# Editing a nanobody against death-on-curing protein

The starting design is a nanobody (VHH) that sits on a mostly helical face of a death-on-curing protein from Pseudomonadota. All structures and binding outcomes here are computed predictions, not measurements.

Target sequence: MSSWRWIRADLVYAVHEIQLARHGGLDGIRDKNAVESALARPEQLDAYGNPKPDTADLAAAYAYGFARNHGFSDGNKRTAWVIARVFLADNGLSLQFSEIDAIHTMESVANGSLEEKQLADWFRQRIV

Starting nanobody: QVQLQESGGGLVQPGGSLRLSCAASGFTFSTYLMSWVRQAPGEGREWVSYISALGGVKYYADSVKGRFTIARDNVKNTLYLLMDSLKSDDTAVYYCARANLERVEGDRWSVLDVWGQGTQVTVSS

This is the structural model for those sequences.
């Protein structure tokens, strides 16, 4: 099977810049290696994961990685959410969700009360 | 009303240059990623380039890398595409488009929520 359409690093930086432009916050990349690590994990899961990940697993890996890895000084949650949605859309998948539920879920990821596999289940239940 | 208006297209010989402009109005231009998309007759859309809201990040399709330059002026609310070393394969209608990455749904093109009417670029000898 062909590989998925993966998120490019330049898109991540562009998304983060938009979040800062709209919502304010501290400018800049706090840890470039953390950004690269968050980008690499979904591809590594697809290449080596057992069982093989589905799109929910991959979207969750993106969102969890960016929300937890603190690669940016500010806006990590908002960036994480957008990146996961762009991944799904770029691969032809839609997500059905309420905004309040999504906000609460991403806050739970960022504060450590929701684990990556739980986030994958959250996505899996809402992919249409 | 949100509007994008392209200009600067025309007929040019191979090897020539053009500068496309896109005037934006009705929204806060400096907070949006902006794109150039082209479409040749009978062909699909191609993402030519995009530029982040503050200009810190730029993307180019492999087909135009090294020949095209995207730029924006957030004071004048204008997006540009500087096209050098034009080839017949660059003949297309060029569209300015605004990205709304918070509205992405099931289709990569859905991220582009506002489009201009396009400007024709024709490269022929």

Numbering runs sequentially along each chain, with no antibody scheme. CDR1 rests against target Ile18, Ala21 and Arg22. CDR2 surrounds target Glu17 with hydrogen bonds, mostly from its backbone, while CDR3 reaches from target Ile18 across to Arg85, Val86, Ala89 and Asp90.

Every edit is in the nanobody. Each mutant is made from, and compared with, the reference: the best design so far, initially the starting one.

## Aspartate in place of Leu33, glutamate in place of Arg108

Leu33 lies against target Ile18, and Arg108 touches target Asp90 near the like-charged Arg5. The predicted effect is strongly negative. No reliable pose emerges, so new contacts are unknown. Carboxylates beside a hydrophobic isoleucine and an acidic aspartate could both be costly.

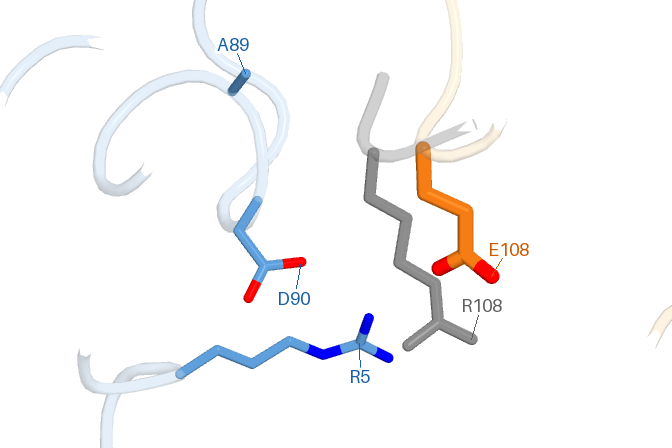
Glutamate in place of Arg108, overlaid on the earlier pose near target Arg5, Ala89 and Asp90, with the old side chain gray, the new orange and target residues blue. Dashes in these pictures mark polar contacts in a single prediction; only those that persist from model to model count as bonds in the text.

## Arginine in place of Leu54, phenylalanine in place of Leu101

Leu54 touches target Glu17 and bonds to it through the backbone, while Leu101 meets target Ile18. Predicted binding is greatly improved, and this mutant becomes the reference.

Arg54 keeps those contacts and adds a salt bridge to target Asp27. Phe101 nestles among target Leu11, Val15, Ile18, Val82 and Val86. Its larger ring plausibly fills a hydrophobic pocket that leucine only samples, though the edits cannot be credited separately.

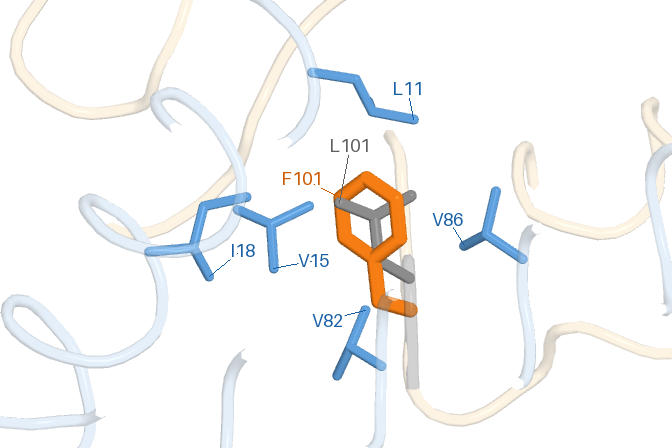
Phenylalanine in place of Leu101, with target Leu11, Val15, Ile18, Val82 and Val86.

## Phenylalanine in place of Tyr32, arginine in place of Glu105

Tyr32 leans on target Arg22, and Glu105 grazes target Ala89 and Ser94. Predicted binding is essentially unchanged, so the reference stays. Phe32 preserves the packing, suggesting the hydroxyl is dispensable. Arg105 remains peripheral, and binder Gly106 loses its backbone hydrogen bond to target Leu93.

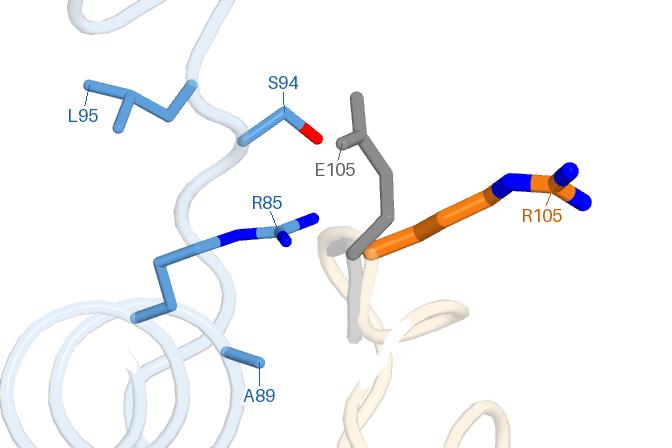
Arginine in place of Glu105, with target Arg85, Ala89, Ser94 and Leu95.

## Proline in place of Ala53, tryptophan in place of Arg54, serine in place of Gly56

The backbones of Ala53 and Arg54 bond to target Glu17, which Gly56 only brushes. Arg54 also pairs with target Asp27. The combination is predicted to stabilize the complex, and all three edits carry forward.

Pro53 fits against target Glu17, Ile18 and Ala21, and Trp54 trades the salt bridge for contact with target Leu20 and Ala21. Ser56 and the binder's Gly55 backbone gain hydrogen bonds to target Glu17. Together they probably cover more nonpolar surface while keeping that carboxylate satisfied.

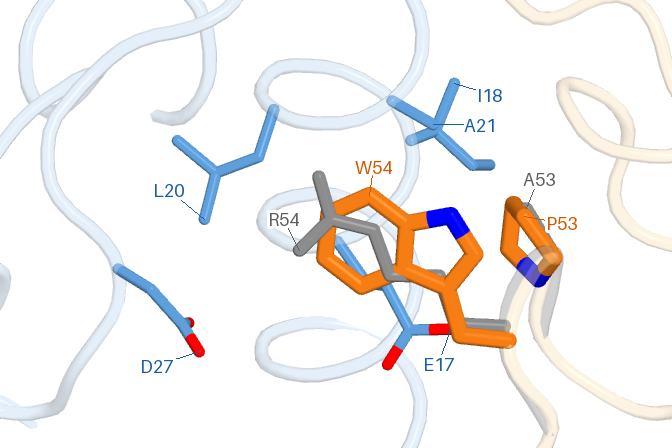
Tryptophan in place of Arg54 and proline in place of Ala53, with target Glu17, Ile18, Leu20, Ala21 and Asp27.

## Arginine in place of Trp54, glutamate in place of Ser110

Trp54 covers target Glu17, Leu20 and Ala21, whereas Ser110 has no lasting contact. The modelled interaction gets weaker. Arg54 forms salt bridges with target Glu17 and Asp27 but leaves Leu20 and Ala21. Exposed charge pairs may not repay the lost packing, although Glu110 could also contribute.

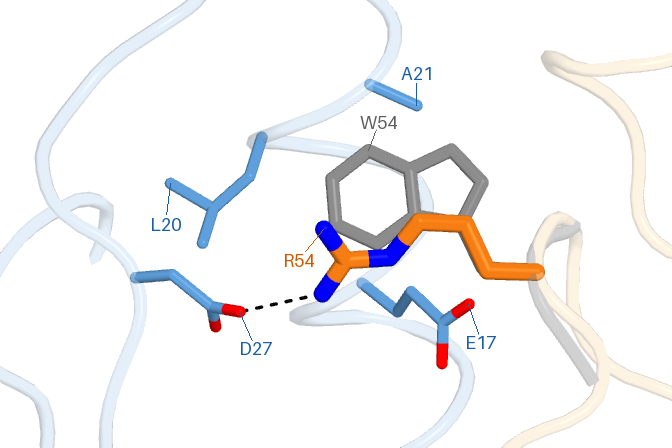
Arginine in place of Trp54, with target Glu17, Leu20, Ala21 and Asp27.

## Serine in place of Tyr32, glycine in place of Ser56, glycine in place of Asn100

Tyr32 rests on target Arg22, Asn100 skims it, and Ser56 bonds to target Glu17. These edits are expected to hurt badly, and the nanobody cannot be placed with confidence. Earlier designs dock with Gly56, so the missing aromatic ring or a floppier CDR3 seems a likelier cause.

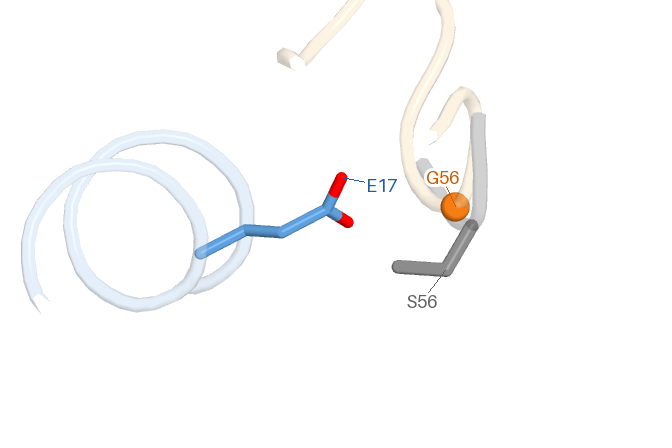
Glycine in place of Ser56, with target Glu17.

## Arginine in place of Trp54, leucine in place of Trp109

Trp54 spans target Glu17, Leu20 and Ala21, while Trp109 makes no consistent contact. Predicted binding is reduced. Arg54 again exchanges nonpolar packing for salt bridges, and binder Gly55 loses its bond to target Glu17. The repeat with a different companion edit suggests that position 54 prefers tryptophan.

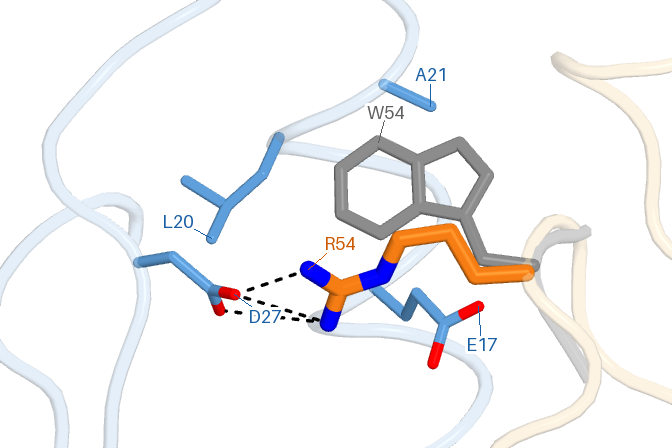
Arginine in place of Trp54, beside target Glu17, Leu20, Ala21 and Asp27.

## Serine in place of Tyr59

Tyr59 lies across target Arg8 and Asp10. The predicted effect is neutral, and the edit is not kept. Ser59 hydrogen-bonds to target Asp10, and binder Tyr50 gains a bond to the backbone of target Leu11, perhaps offsetting the lost ring.

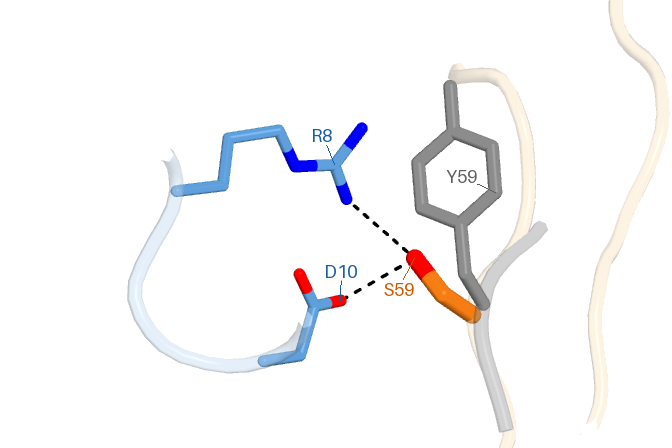
Serine in place of Tyr59, with target Arg8 and Asp10.

## Phenylalanine in place of Tyr59

This edit removes only the hydroxyl from the ring touching target Arg8 and Asp10. The modelled interaction holds about steady, and tyrosine stays. Phe59 retains the contact with target Arg8 alone, so the hydroxyl appears to add little.

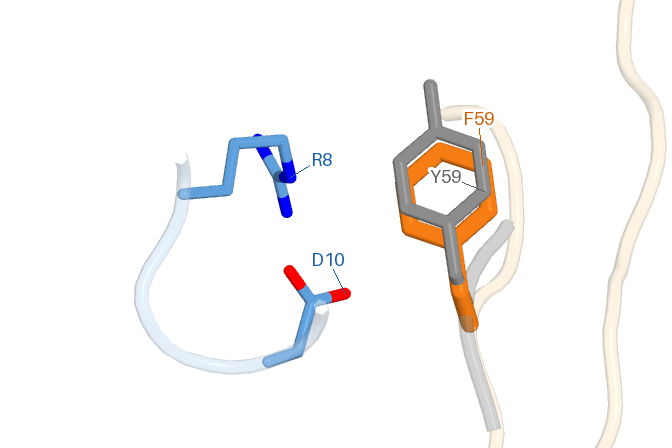
Phenylalanine in place of Tyr59, with target Arg8 and Asp10.

## Leucine in place of Gly55, phenylalanine in place of Tyr59

Gly55 offers its backbone to target Glu17, and Tyr59 contacts target Arg8 and Asp10. The pair is predicted to destabilize the complex. Leu55 keeps the backbone bond, but binder Ser52 no longer packs against target Glu17. Since Phe59 alone is neutral, suspicion falls on leucine, which may strain a turn suited to glycine.

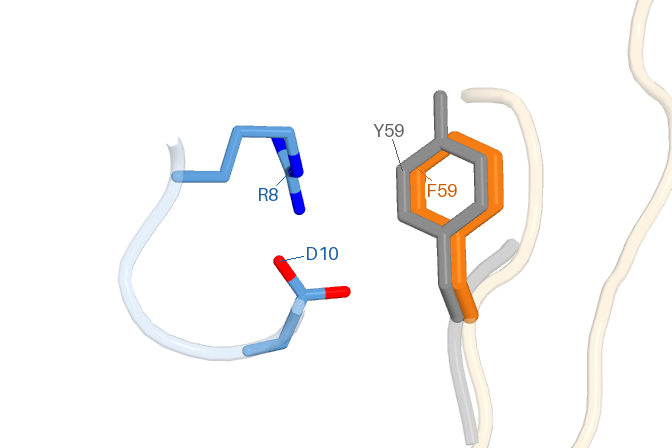
Phenylalanine in place of Tyr59, beside target Arg8 and Asp10.

## Tyrosine in place of Pro53, arginine in place of Trp54, isoleucine in place of Glu105

Pro53 and Trp54 together cover target Glu17, Ile18, Leu20 and Ala21, while Glu105 brushes target Ala89, Leu93 and Ser94. Predicted binding drops sharply, leaving no trustworthy pose. Other Arg54 mutants still dock, so crowding by Tyr53 is a reasonable guess, though Ile105 cannot be excluded.

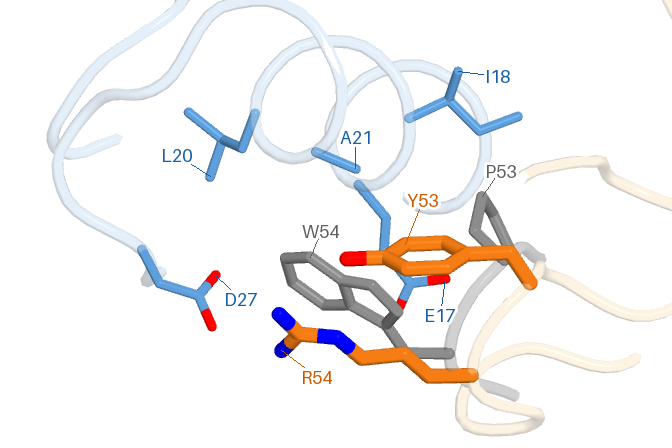
Arginine in place of Trp54 and tyrosine in place of Pro53, with target Glu17, Ile18, Leu20, Ala21 and Asp27.

## Threonine in place of Ser52, arginine in place of Trp54, leucine in place of Ser56

Both serines hydrogen-bond to target Glu17, and Trp54 extends over target Leu20 and Ala21. The predicted effect is negative. Thr52 reproduces serine's contacts, Leu56 bonds to the glutamate only through its backbone, and Arg54 pairs with target Asp27. Losing the tryptophan's packing and the hydroxyl at 56 may both matter.

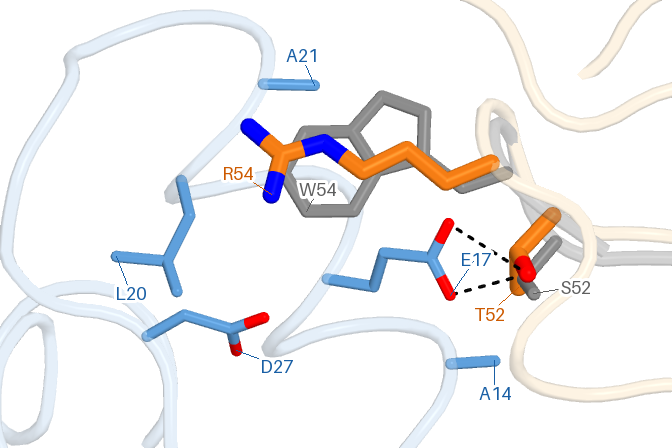
Arginine in place of Trp54 and threonine in place of Ser52, with target Ala14, Glu17, Leu20, Ala21 and Asp27.

## Aspartate in place of Glu102, isoleucine in place of Val104

Glu102 lightly touches target Arg22 and Arg85. Val104 meets target Val86 and makes a backbone bond to target Arg85. The edits are expected neither to help nor to hurt, and are left behind. Asp102 gains a salt bridge to target Arg22 and Ile104 adds packing against target Arg85, possibly offset by binder Gly106 losing its bond to target Leu93.

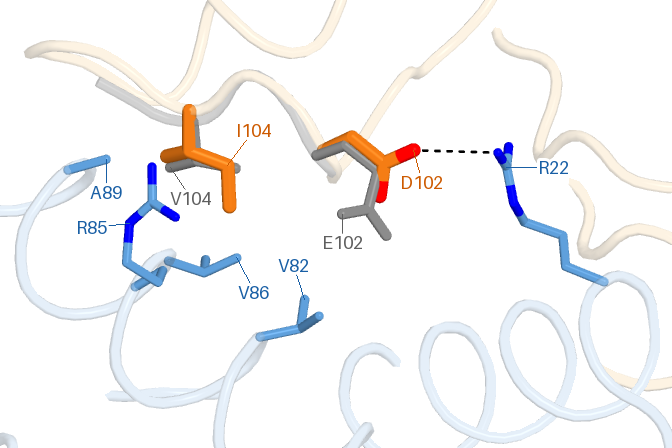
Isoleucine in place of Val104 and aspartate in place of Glu102, with target Arg22, Arg85 and Val86.

## Threonine in place of Tyr59, arginine in place of Ala99, arginine in place of Asp107

Tyr59 sits on target Arg8 and Asp10. Ala99 scarcely reaches target Arg22, and Asp107 grazes target Ala89. This set is predicted to destabilize the complex severely, and the pose is too uncertain to read. Position 59 tolerates other edits, so the arginines look likelier culprits, adding bulk and positive charge near an arginine-bearing surface.

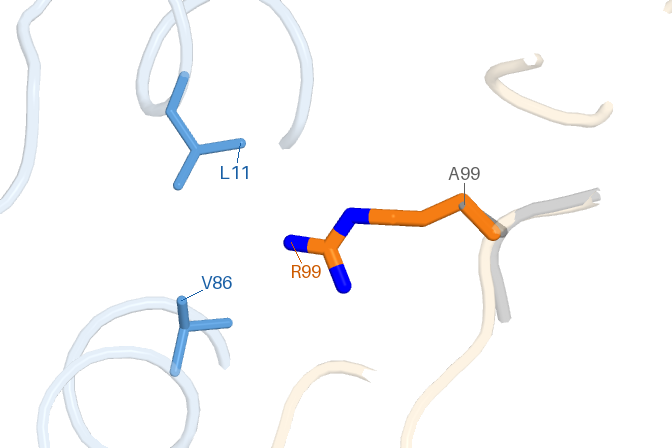
Arginine in place of Ala99, overlaid on the earlier pose with target Leu11 and Val86.

## Phenylalanine in place of Thr31, tyrosine in place of Val104, tryptophan in place of Asp107

Thr31 contacts target Ala21 and Arg22, Val104 engages target Arg85 and Val86, and Asp107 skims target Ala89. The modelled interaction weakens. Tyr104 gains a hydrogen bond to target Asp90, but Phe31 lacks threonine's backbone bond to target Arg22, and Trp107 finds no stable partner. Binder Gly106 also loses its bonds to target Leu93 and Ser94, hinting that the added bulk displaces CDR3.

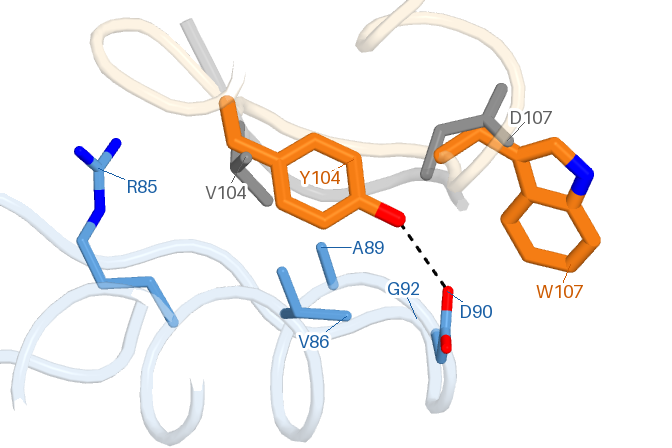
Tyrosine in place of Val104 and tryptophan in place of Asp107, with target Arg85, Val86, Ala89, Asp90 and Gly92.

## Tyrosine in place of Ser56, valine in place of Gly106

Ser56 hydrogen-bonds to target Glu17, and the Gly106 backbone to target Leu93 and Ser94. This mutant is expected to hurt binding. Tyr56 merely rests against the glutamate, and Val106 hardly reaches the target loop. Both sites lose hydrogen bonds, probably because larger residues cannot adopt the same close geometry.

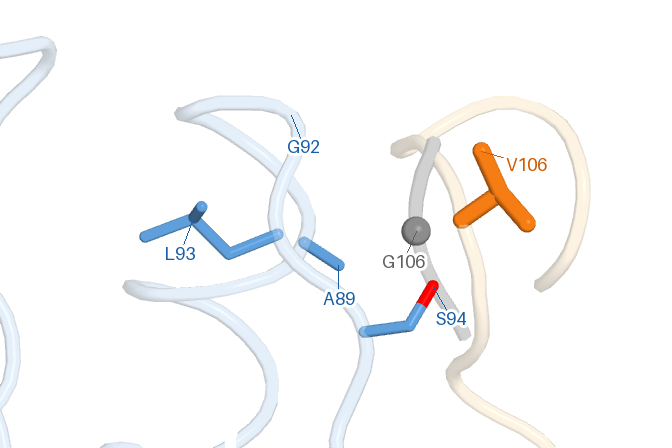
Valine in place of Gly106, with target Ala89, Gly92, Leu93 and Ser94.

## Alanine in place of Pro53, methionine in place of Ala99

Pro53 presses against target Glu17, Ile18 and Ala21, while Ala99 just brushes target Arg22. Predicted binding is reduced. Ala53 regains a backbone bond to target Glu17 but gives up proline's packing, and Met99 makes no persistent contact. Binder Ser52 and Gly55 also lose contacts, so proline may organize CDR2, though methionine's share is unresolved.

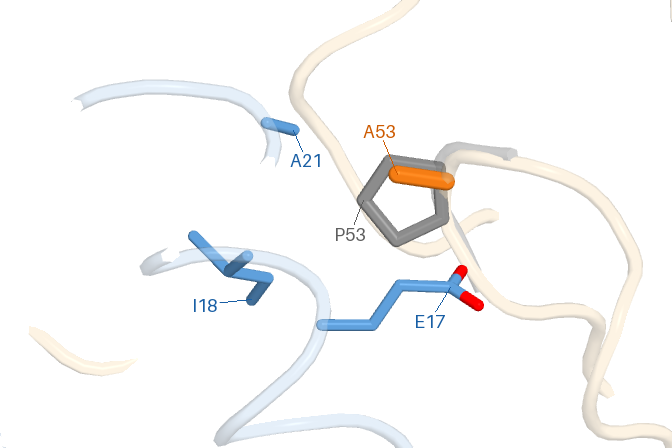
Alanine in place of Pro53, with target Glu17, Ile18 and Ala21.

## Aspartate in place of Glu105

Glu105 makes only glancing contact with target Ala89, Leu93 and Ser94. The predicted effect is positive, and the mutant becomes the reference. Asp105 packs against target Ser94 and hydrogen-bonds to it and to the backbone of target Leu95, while binder Gly106 gives up its bond to that serine. With charge unchanged, the shorter side chain probably positions its carboxylate better.

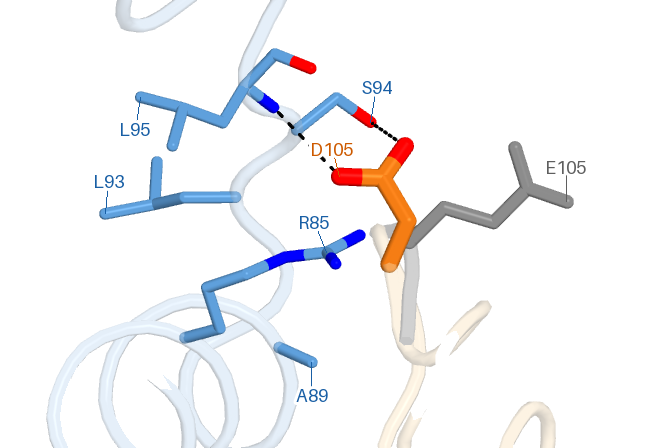
Aspartate in place of Glu105, with target Arg85, Ala89, Leu93, Ser94 and Leu95.

## The final design and what the target favors

The best design overall differs from the start by Pro53, Trp54, Ser56, Phe101 and Asp105. Its predicted binding is greatly improved, and its interface is modelled with confidence.

Final nanobody: QVQLQESGGGLVQPGGSLRLSCAASGFTFSTYLMSWVRQAPGEGREWVSYISPWGSVKYYADSVKGRFTIARDNVKNTLYLLMDSLKSDDTAVYYCARANFERVDGDRWSVLDVWGQGTQVTVSS

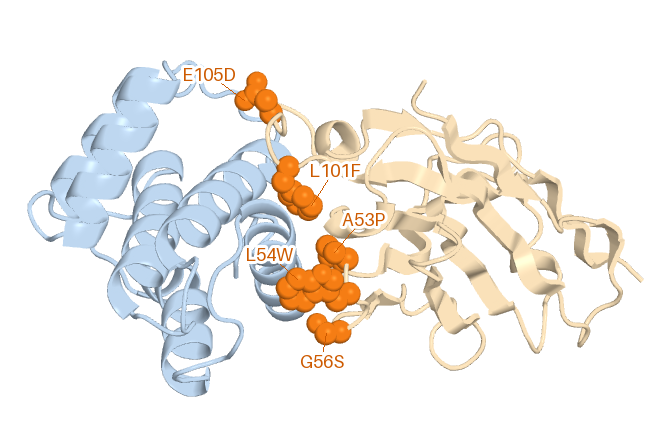
The whole final complex, with the target pale blue, the binder pale orange and side chains that differ from the start as orange spheres.

The predictions favor a CDR2 that rings target Glu17 with hydrogen bonds, using small hydroxyl side chains at 52 and 56 and glycine at 55. Beside them, Pro53 and Trp54 cover the nonpolar patch at target Ile18, Leu20 and Ala21. In CDR3, they favor phenylalanine at 101 for the hydrophobic pocket, a modest branched residue at 104, and aspartate at 105 with glycine at 106 against the target loop from Leu93 to Leu95. Of the retained edits, only Asp105 is tested alone.

Binder position 59 is forgiving, and extra salt bridges do not reliably improve predicted binding. With the caution that grouped edits share blame, the predictions argue against acids at binder positions 33 and 108, arginines at 99 and 107, losing the rings at 32 and 54, and bulky side chains at 53, 55, 56 or 106.